User: How does this 92-residue minibinder sit on its target, a C-type lectin domain-containing protein from Plectus sambesii?

Target: MISYFTHFFVIYFVVSSTDAIETSLPNCCPSGWSMIPKGTKCLYFSSKQLSWFDAARYCKKFDAQLASVHSDRESETIKRLTPNELLNTGIWLGGVTTNPAYGAKQDWYWFDLTPFNYDNFGNDEPSNSKTSCTDRGLPDTSQSCLQIMNIRNFGMNWDDECCSEKRPFICEKRPSLYDCTGGK

Starting design: DDDDDDFDEEFAEELKEEFRERIRAYLTKKFDKPPDKQSDELLERIMKLFPAFVKAANEAKKNGEIKSDQDLLDTLVDMFADIVESRDEDDD

Computed backbone of the complex, before any changes:
């Protein structure tokens, strides 16, 4: 008990000062979820095709949120983990913009409230011509939601899309000890 | 004085202030303290996202999954509360 208690505090502070809290704790992901390297995130790739908002609500059912991405390393990991059947479609991430004027990179936010401090927009994206959502019969007035483009052709590049379009999506949650110990 | 059947703009303004008050009340209750600098910064981050969520939620209302403006507000508050809970006690 004393050793266990001291060990947890020391590991916690050391991890906080060097890197994420993750790898020194025996945390797990639920069945059907994939843990990324360093054990900081669990990812679930859903082949359901839902609007961005409905995808966010779907993730909420699992105590999760649409995924955020914060580095090239995370992008590469997501690319490797993406099931083959999802490589030819857009895939929702948890990003939204509050300023549809330009698709400017500065007005994007993650729904999970983590900083939008990394982007992987394609070179000439966020938009070129006016692809009006209403012209396509969608209720959206602008493209305000973030997707990964067709991975097979564009890698982990992002673009903006009409939030009411239906896409597969990625849920994210933290690993937890509860998911390791189904009885132990 | 308004055409509040149209969910788009004038209605979003009215919901925005109700949403702010609901989130502020939630944060005050969760942290069991009056608002402070950190909770005010968290509130402002949430409020920056509200306009985008109203646009996204219009679809759910038109699909009949959300039947009233109060249901929409409740749904949004619950979603942000879950985000706050998932970030609970990292440190700050």
């Amino acid at each position: 008990m004393i050793s266990y208690f001291t060990h947890f505090f020391v590991i916690y502070f050391v991890v906080s000062s060097t890197d994420a809290i993750e790898t020194s704790l025996p945390n797990c992901c639920p069945s059907g979820w994939s843990m990324i390297p360093k054990g900081t995130k669990c990812l679930y790739f859903s082949s359901k095709q839902l609007s961005w908002f409905d995808a966010a609500r779907y993730c909420k059912k699992f105590d999760a949120q649409l995924a955020s991405v914060h580095s090239d390393r995370e992008s590469e990991t997501i690319k490797r983990l993406t099931p083959n059947e999802l490589l030819n479609t857009g895939i929702w991430l948890g990003g939204v913009t509050t300023n549809p004027a330009y698709g400017a990179k500065q007005d994007w936010y993650w729904f999970d409230l983590t900083p939008f401090n990394y982007d992987n927009f394609g070179n000439d994206e966020p938009s070129n011509s006016k692809t009006s959502c209403t012209d396509r019969g969608l209720p959206d007035t602008s493209q305000s939601c973030l997707q990964i483009m067709n991975i097979r052709n564009f890698g982990m590049n992002w673009d903006d899309e009409c939030c009411s379009e239906k896409r597969p999506f990625i849920c994210e949650k933290r690993p937890s000890l509860y998911d390791c110990t189904g009885g132990k | 004085d308004d055409d509040d059947d149209d969910f788009d703009e004038e209605f979003a303004e009215e919901l925005k202030e109700e949403f702010r008050e609901r989130i502020r009340a939630y944060l005050t209750k969760k942290f069991d303290k009056p608002p402070d600098k950190q909770s005010d910064e968290l509130l402002e981050r949430i409020m920056k996202l509200f306009p985008a969520f109203v646009k996204a939620a219009n679809e759910a209302k038109k699909n009949g999954e959300i039947k009233s403006d109060q249901d929409l507000l409740d749904t949004l508050v619950d979603m942000f509360a879950d985000i706050v809970e998932s970030r609970d006690e990292d440190d700050d």

Model: All structures and outcomes here are computed, with nothing measured experimentally. Binder helices 2 and 3 cover a hydrophobic patch formed by the target's W52, F53, Y109, F111 and L113. Around it, binder E65, D82 and D90 form salt bridges with target R57, K60 and R174, respectively. Each round edits the template, the best design so far.

User: Briefly, what do L49I, E59F and D82V do to predicted binding?

Model: They improve it, giving a new template. On helix 2, I49 keeps target Y109 and adds L113, while F59 trades target S164 for P139, D140 and C163. On helix 3, V82 replaces the salt bridge with packing against target K60 and D63. Broader nonpolar contact may help, though no edit is isolated.

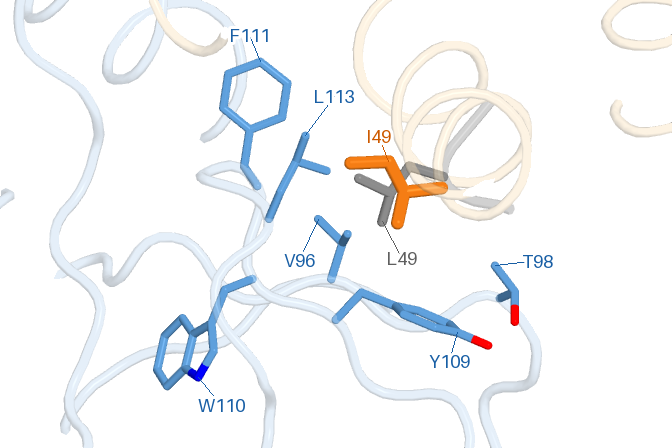
L49I near target Y109 and L113, with the old side chain gray, the new one orange and target residues blue. Throughout, dashed lines are the polar contacts of just the one model drawn; the description keeps to bonds found in a majority of the models.

User: With R45E, F80Y and E89D, is the predicted binder stronger or weaker than the template?

Model: Neither, so the template stays. E45 loses arginine's hydrogen bond to the target's L113 backbone, while Y80, on helix 3, keeps target F111 and adds L113. Loop residue 89 loses only a marginal contact. Gains and losses may cancel.

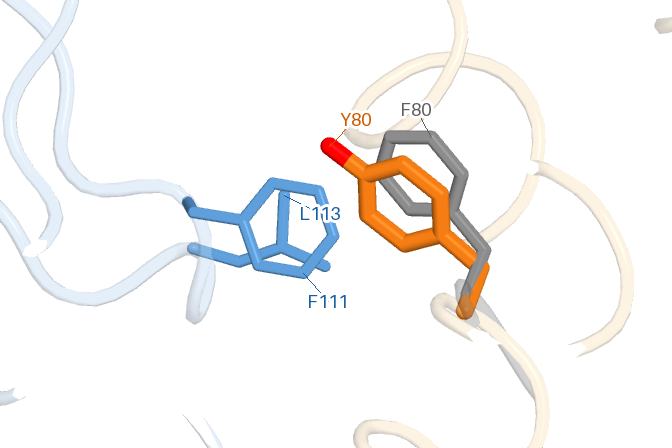
F80Y beside target F111 and L113.

User: Are K48W, F80W and E89W together predicted to be beneficial, detrimental or neutral?

Model: Neutral, and they are dropped. W48 adds a hydrogen bond to target Y109, W80 adds one to the target's F111 backbone, and W89 finds no lasting partner. Binder M79 and I83 each lose a contact, possibly offsetting the gains.

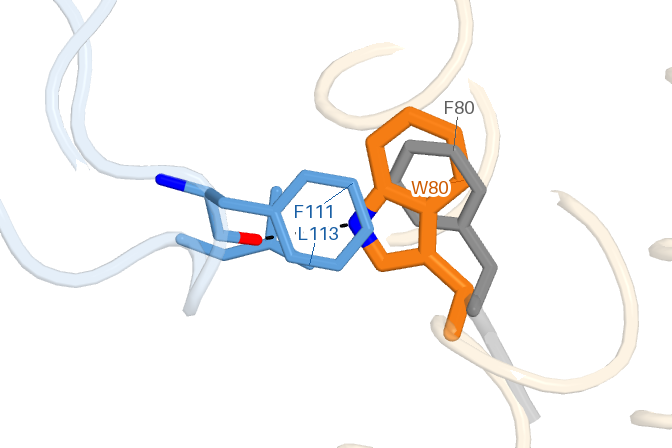
F80W with target F111 and L113.

User: What would you anticipate from A56L, D78Y and S86Q?

Model: A decline in predicted binding, so the template stands. Binder A56 sits against target W52 and C163, D78 grazes target K60, and S86 makes a backbone hydrogen bond with target R174. The variant has no reliable pose, leaving the cause unclear.

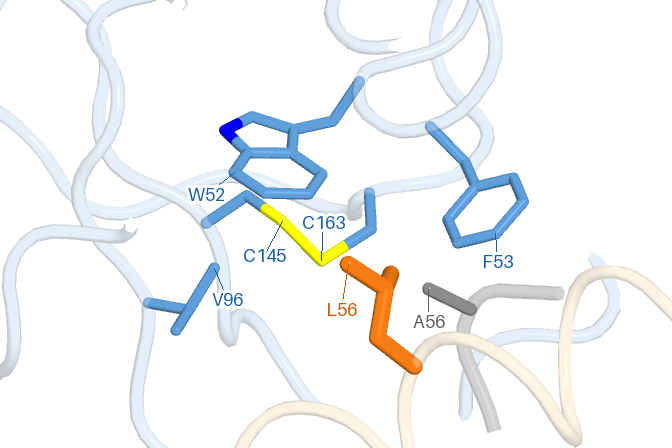
A56L near target W52, F53 and C163.

User: In brief, how does the binder edit F53I affect predicted binding?

Model: It improves it greatly and becomes the template. This helix 2 position still contacts target W52 and F111, and now reaches V96 too. The compact, branched isoleucine probably fits between the target's aromatic rings better than phenylalanine does.

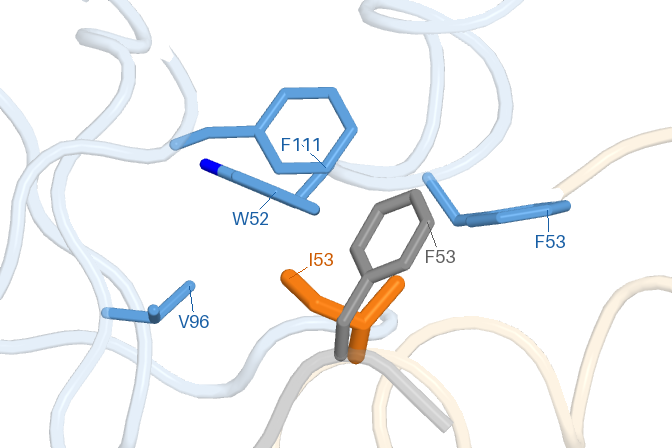
F53I among target W52, V96 and F111.

User: Do I53V, D78G and E89Q make a stronger or weaker predicted binder?

Model: An equivalent one, which is not kept. V53 holds target W52 and F111 but loses V96, suggesting that a compact hydrophobe matters more than that extra contact. G78 loosens contact with target K60, and Q89 still only brushes target R174.

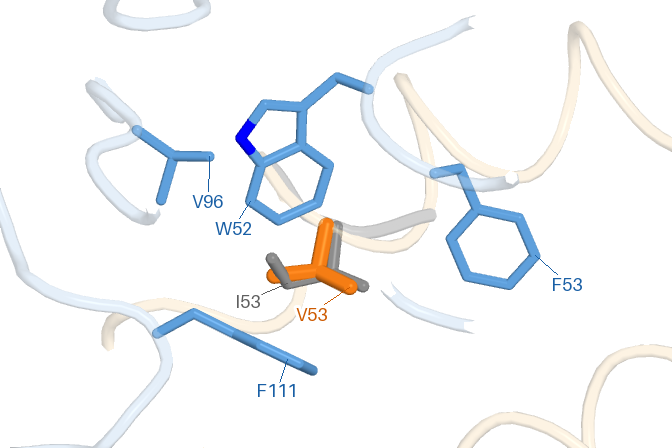
I53V near target W52, V96 and F111.

User: Which label fits the prediction for E65Y, T75D and R87K?

Model: Neutral, leaving the template unchanged. In the binder's loop, Y65 removes a like-charge clash with target D54 but sacrifices the salt bridge to target R57. On helix 3, D75 bridges to target R57 and K60, and K87 shifts a hydrogen bond from the target's L113 backbone to that of D112. These polar trades may balance.

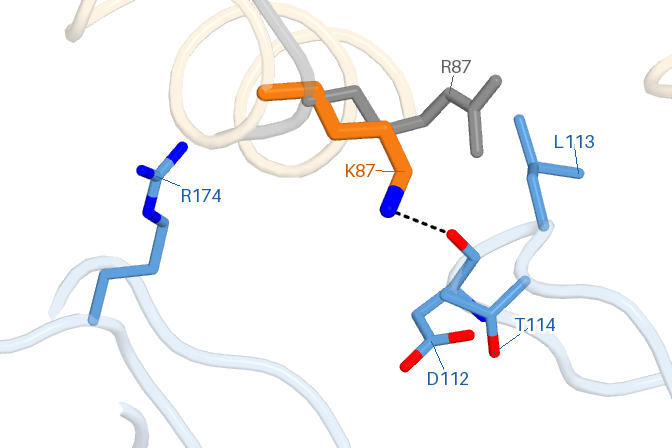
R87K beside target D112 and L113.

User: What would you expect from A56M?

Model: Essentially no change in predicted binding, so it is set aside. M56 keeps target W52 and C163 and adds target F53 and C145, showing room for a long, flexible side chain. However, binder A52 and I53 lose target V96, perhaps cancelling the benefit.

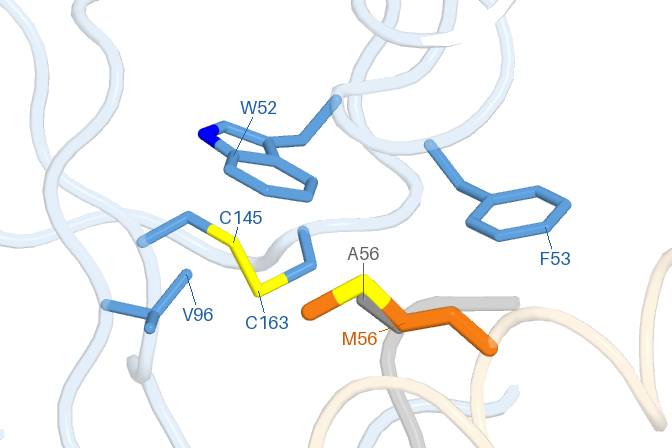
A56M among target W52, F53, C145 and C163.

User: Briefly, I49F, V82L and I83L?

Model: They severely impair predicted binding and are discarded. In the template, I49 meets target Y109 and F111, V82 meets target D63, and I83 spans target Q65 and F111 through L113. Replacing three beta-branched side chains may spoil the fit, but without a dependable pose none can be singled out.

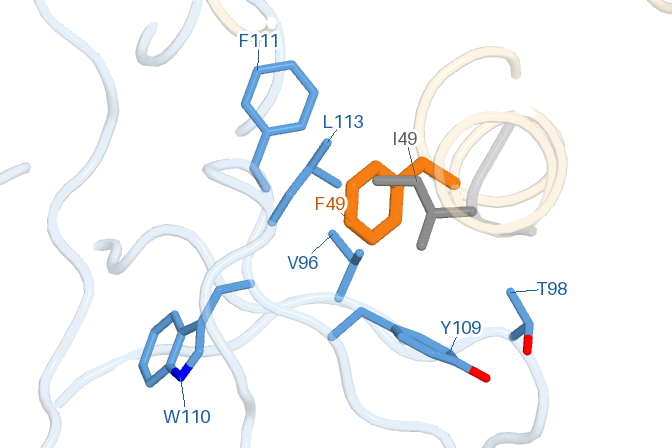
I49F near target Y109 and F111.

User: Is F59N predicted to bind more strongly or more weakly?

Model: About equally, so the template holds. N59 retains target P139, loses S164 and hydrogen-bonds to D140 instead of packing against it. An aromatic ring seems unnecessary beside this target loop.

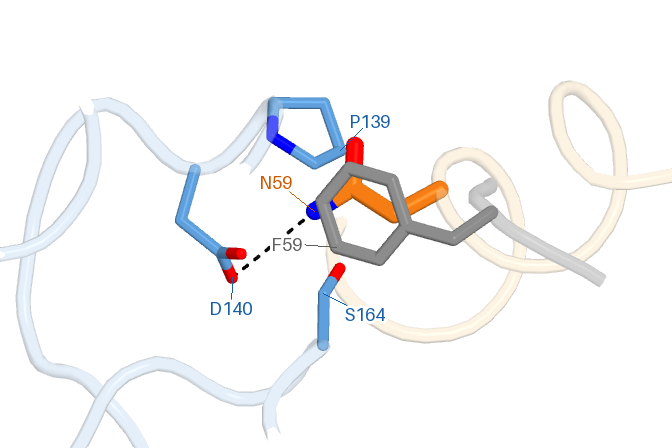
F59N with target P139, D140 and S164.

User: How would you label L42I, L72Y and E89Q?

Model: Detrimental in the prediction, so they are not carried forward. These binder positions lose faint contacts with target L113, F53 and R174, respectively, and binder M79 loses target R57. Such small losses do not readily explain the decline.

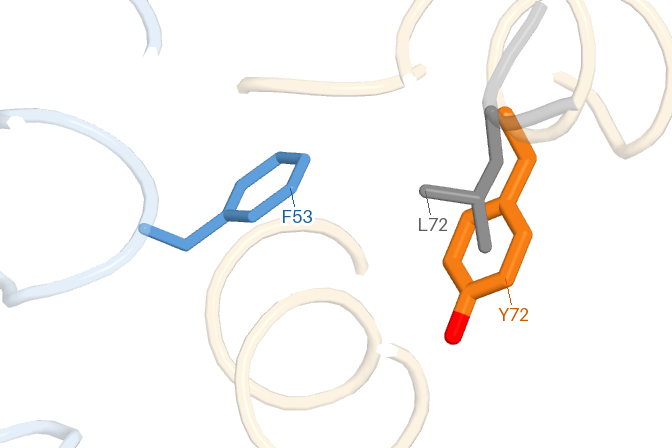
L72Y near target F53.

User: What outcome would you anticipate for F59Y?

Model: Much the same predicted binding, and the template remains. Y59 keeps target P139 and D140, loses S164 and gains a hydrogen bond to the target's T141 backbone. That bond may merely replace one with water.

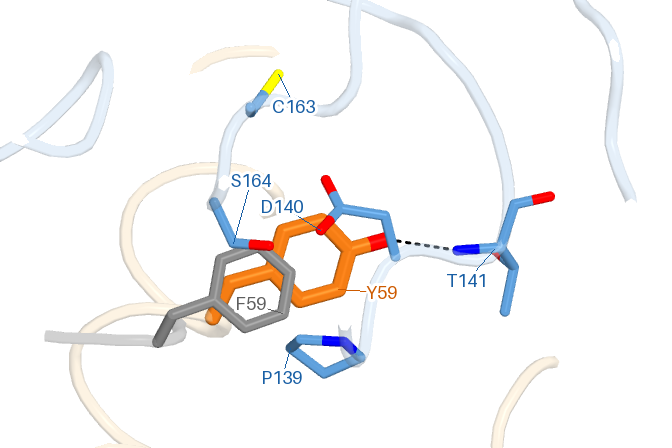
F59Y beside target P139, D140 and T141.

User: In short, what do A56M, F59N and E65K do?

Model: They improve predicted binding and become the template. M56 again adds target F53 and C145, while N59 keeps only target P139. K65 gives up target R57 but turns repulsion from target D54 into a salt bridge. Since the first two edits are neutral alone, the charge reversal is a plausible contributor, though the combination may matter.

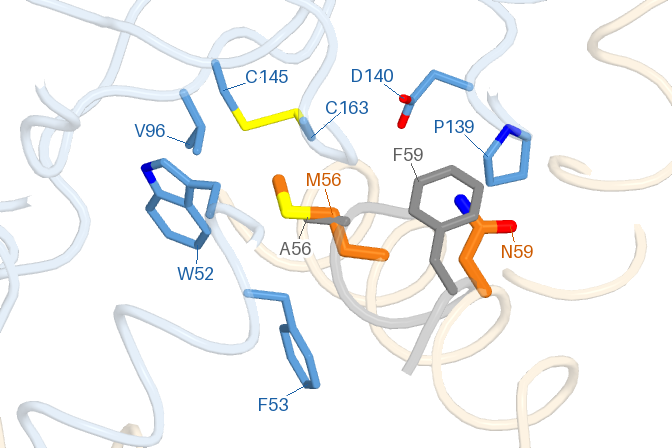
A56M and F59N near target W52, F53, P139 and C145.

User: Stronger or weaker with D6P?

Model: Neither is predicted, so D6 stays. This helix 1 position makes no persistent target contact as either residue.

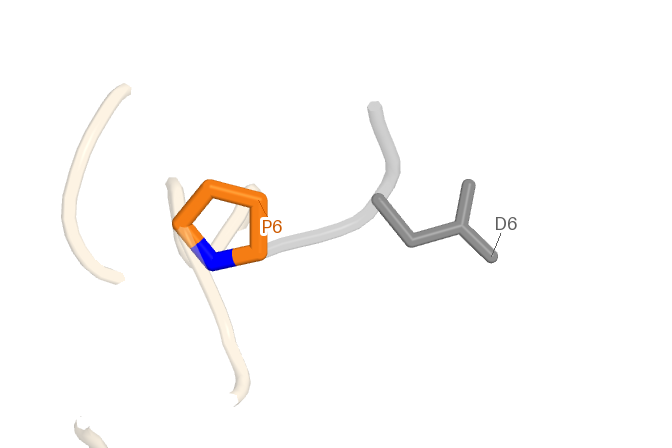
D6P, with the old binder laid onto the new pose and no target residue close enough to draw.

User: Beneficial, detrimental or neutral for I83G?

Model: Neutral by prediction, so I83 stays. Glycine gives up packing against target Q65, F111, D112 and L113, but forms a backbone hydrogen bond with Q65. Binder M79 also bonds to target Q65 and binder F80 reaches target L113, so neighbors may compensate.

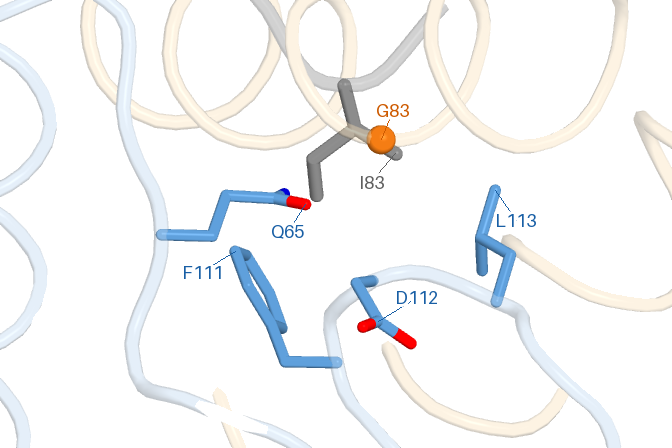
I83G beside target Q65, F111, D112 and L113.

User: Which design is best overall?

Model: The round 13 template, predicted to bind far better than the start, with a confidently modelled interface. It carries L49I, F53I, A56M, E59N, E65K and D82V.

Final design: DDDDDDFDEEFAEELKEEFRERIRAYLTKKFDKPPDKQSDELLERIMKIFPAIVKMANNAKKNGKIKSDQDLLDTLVDMFAVIVESRDEDDD

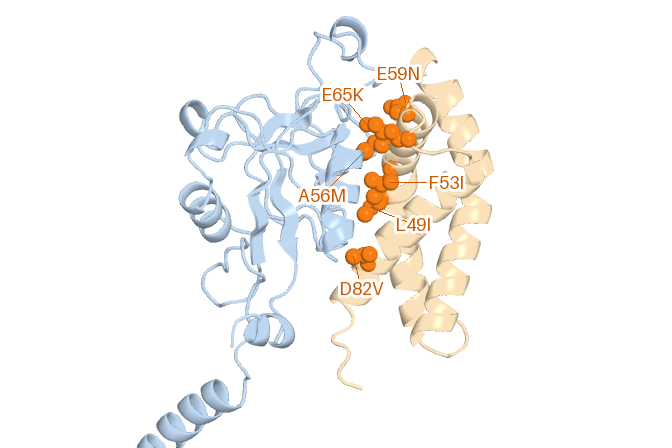
The final complex, with the target pale blue, the binder pale orange and side chains that differ from the start as orange spheres.

User: What does this target want from a binder?

Model: The predictions favor hydrophobic coverage of its aromatic patch. The clearest preference is a compact, branched side chain at binder position 53, against target W52 and F111. Binder I49 covers target Y109 and F111, while M56, I66, L76 and M79 surround target F53. Binder F80 and I83 meet target F111, although position 80 appears to accept other aromatics and 83 tolerates glycine.

At the rim, the favored design places binder K65 opposite target D54 and binder V82 against target K60 and D63. Position 59 accepts asparagine or an aromatic, and extra hydrogen bonds do not guarantee a gain.

The predictions argue against phenylalanine at binder position 53 and against three combinations whose individual culprits are unknown: A56L/D78Y/S86Q, L42I/L72Y/E89Q and especially I49F/V82L/I83L.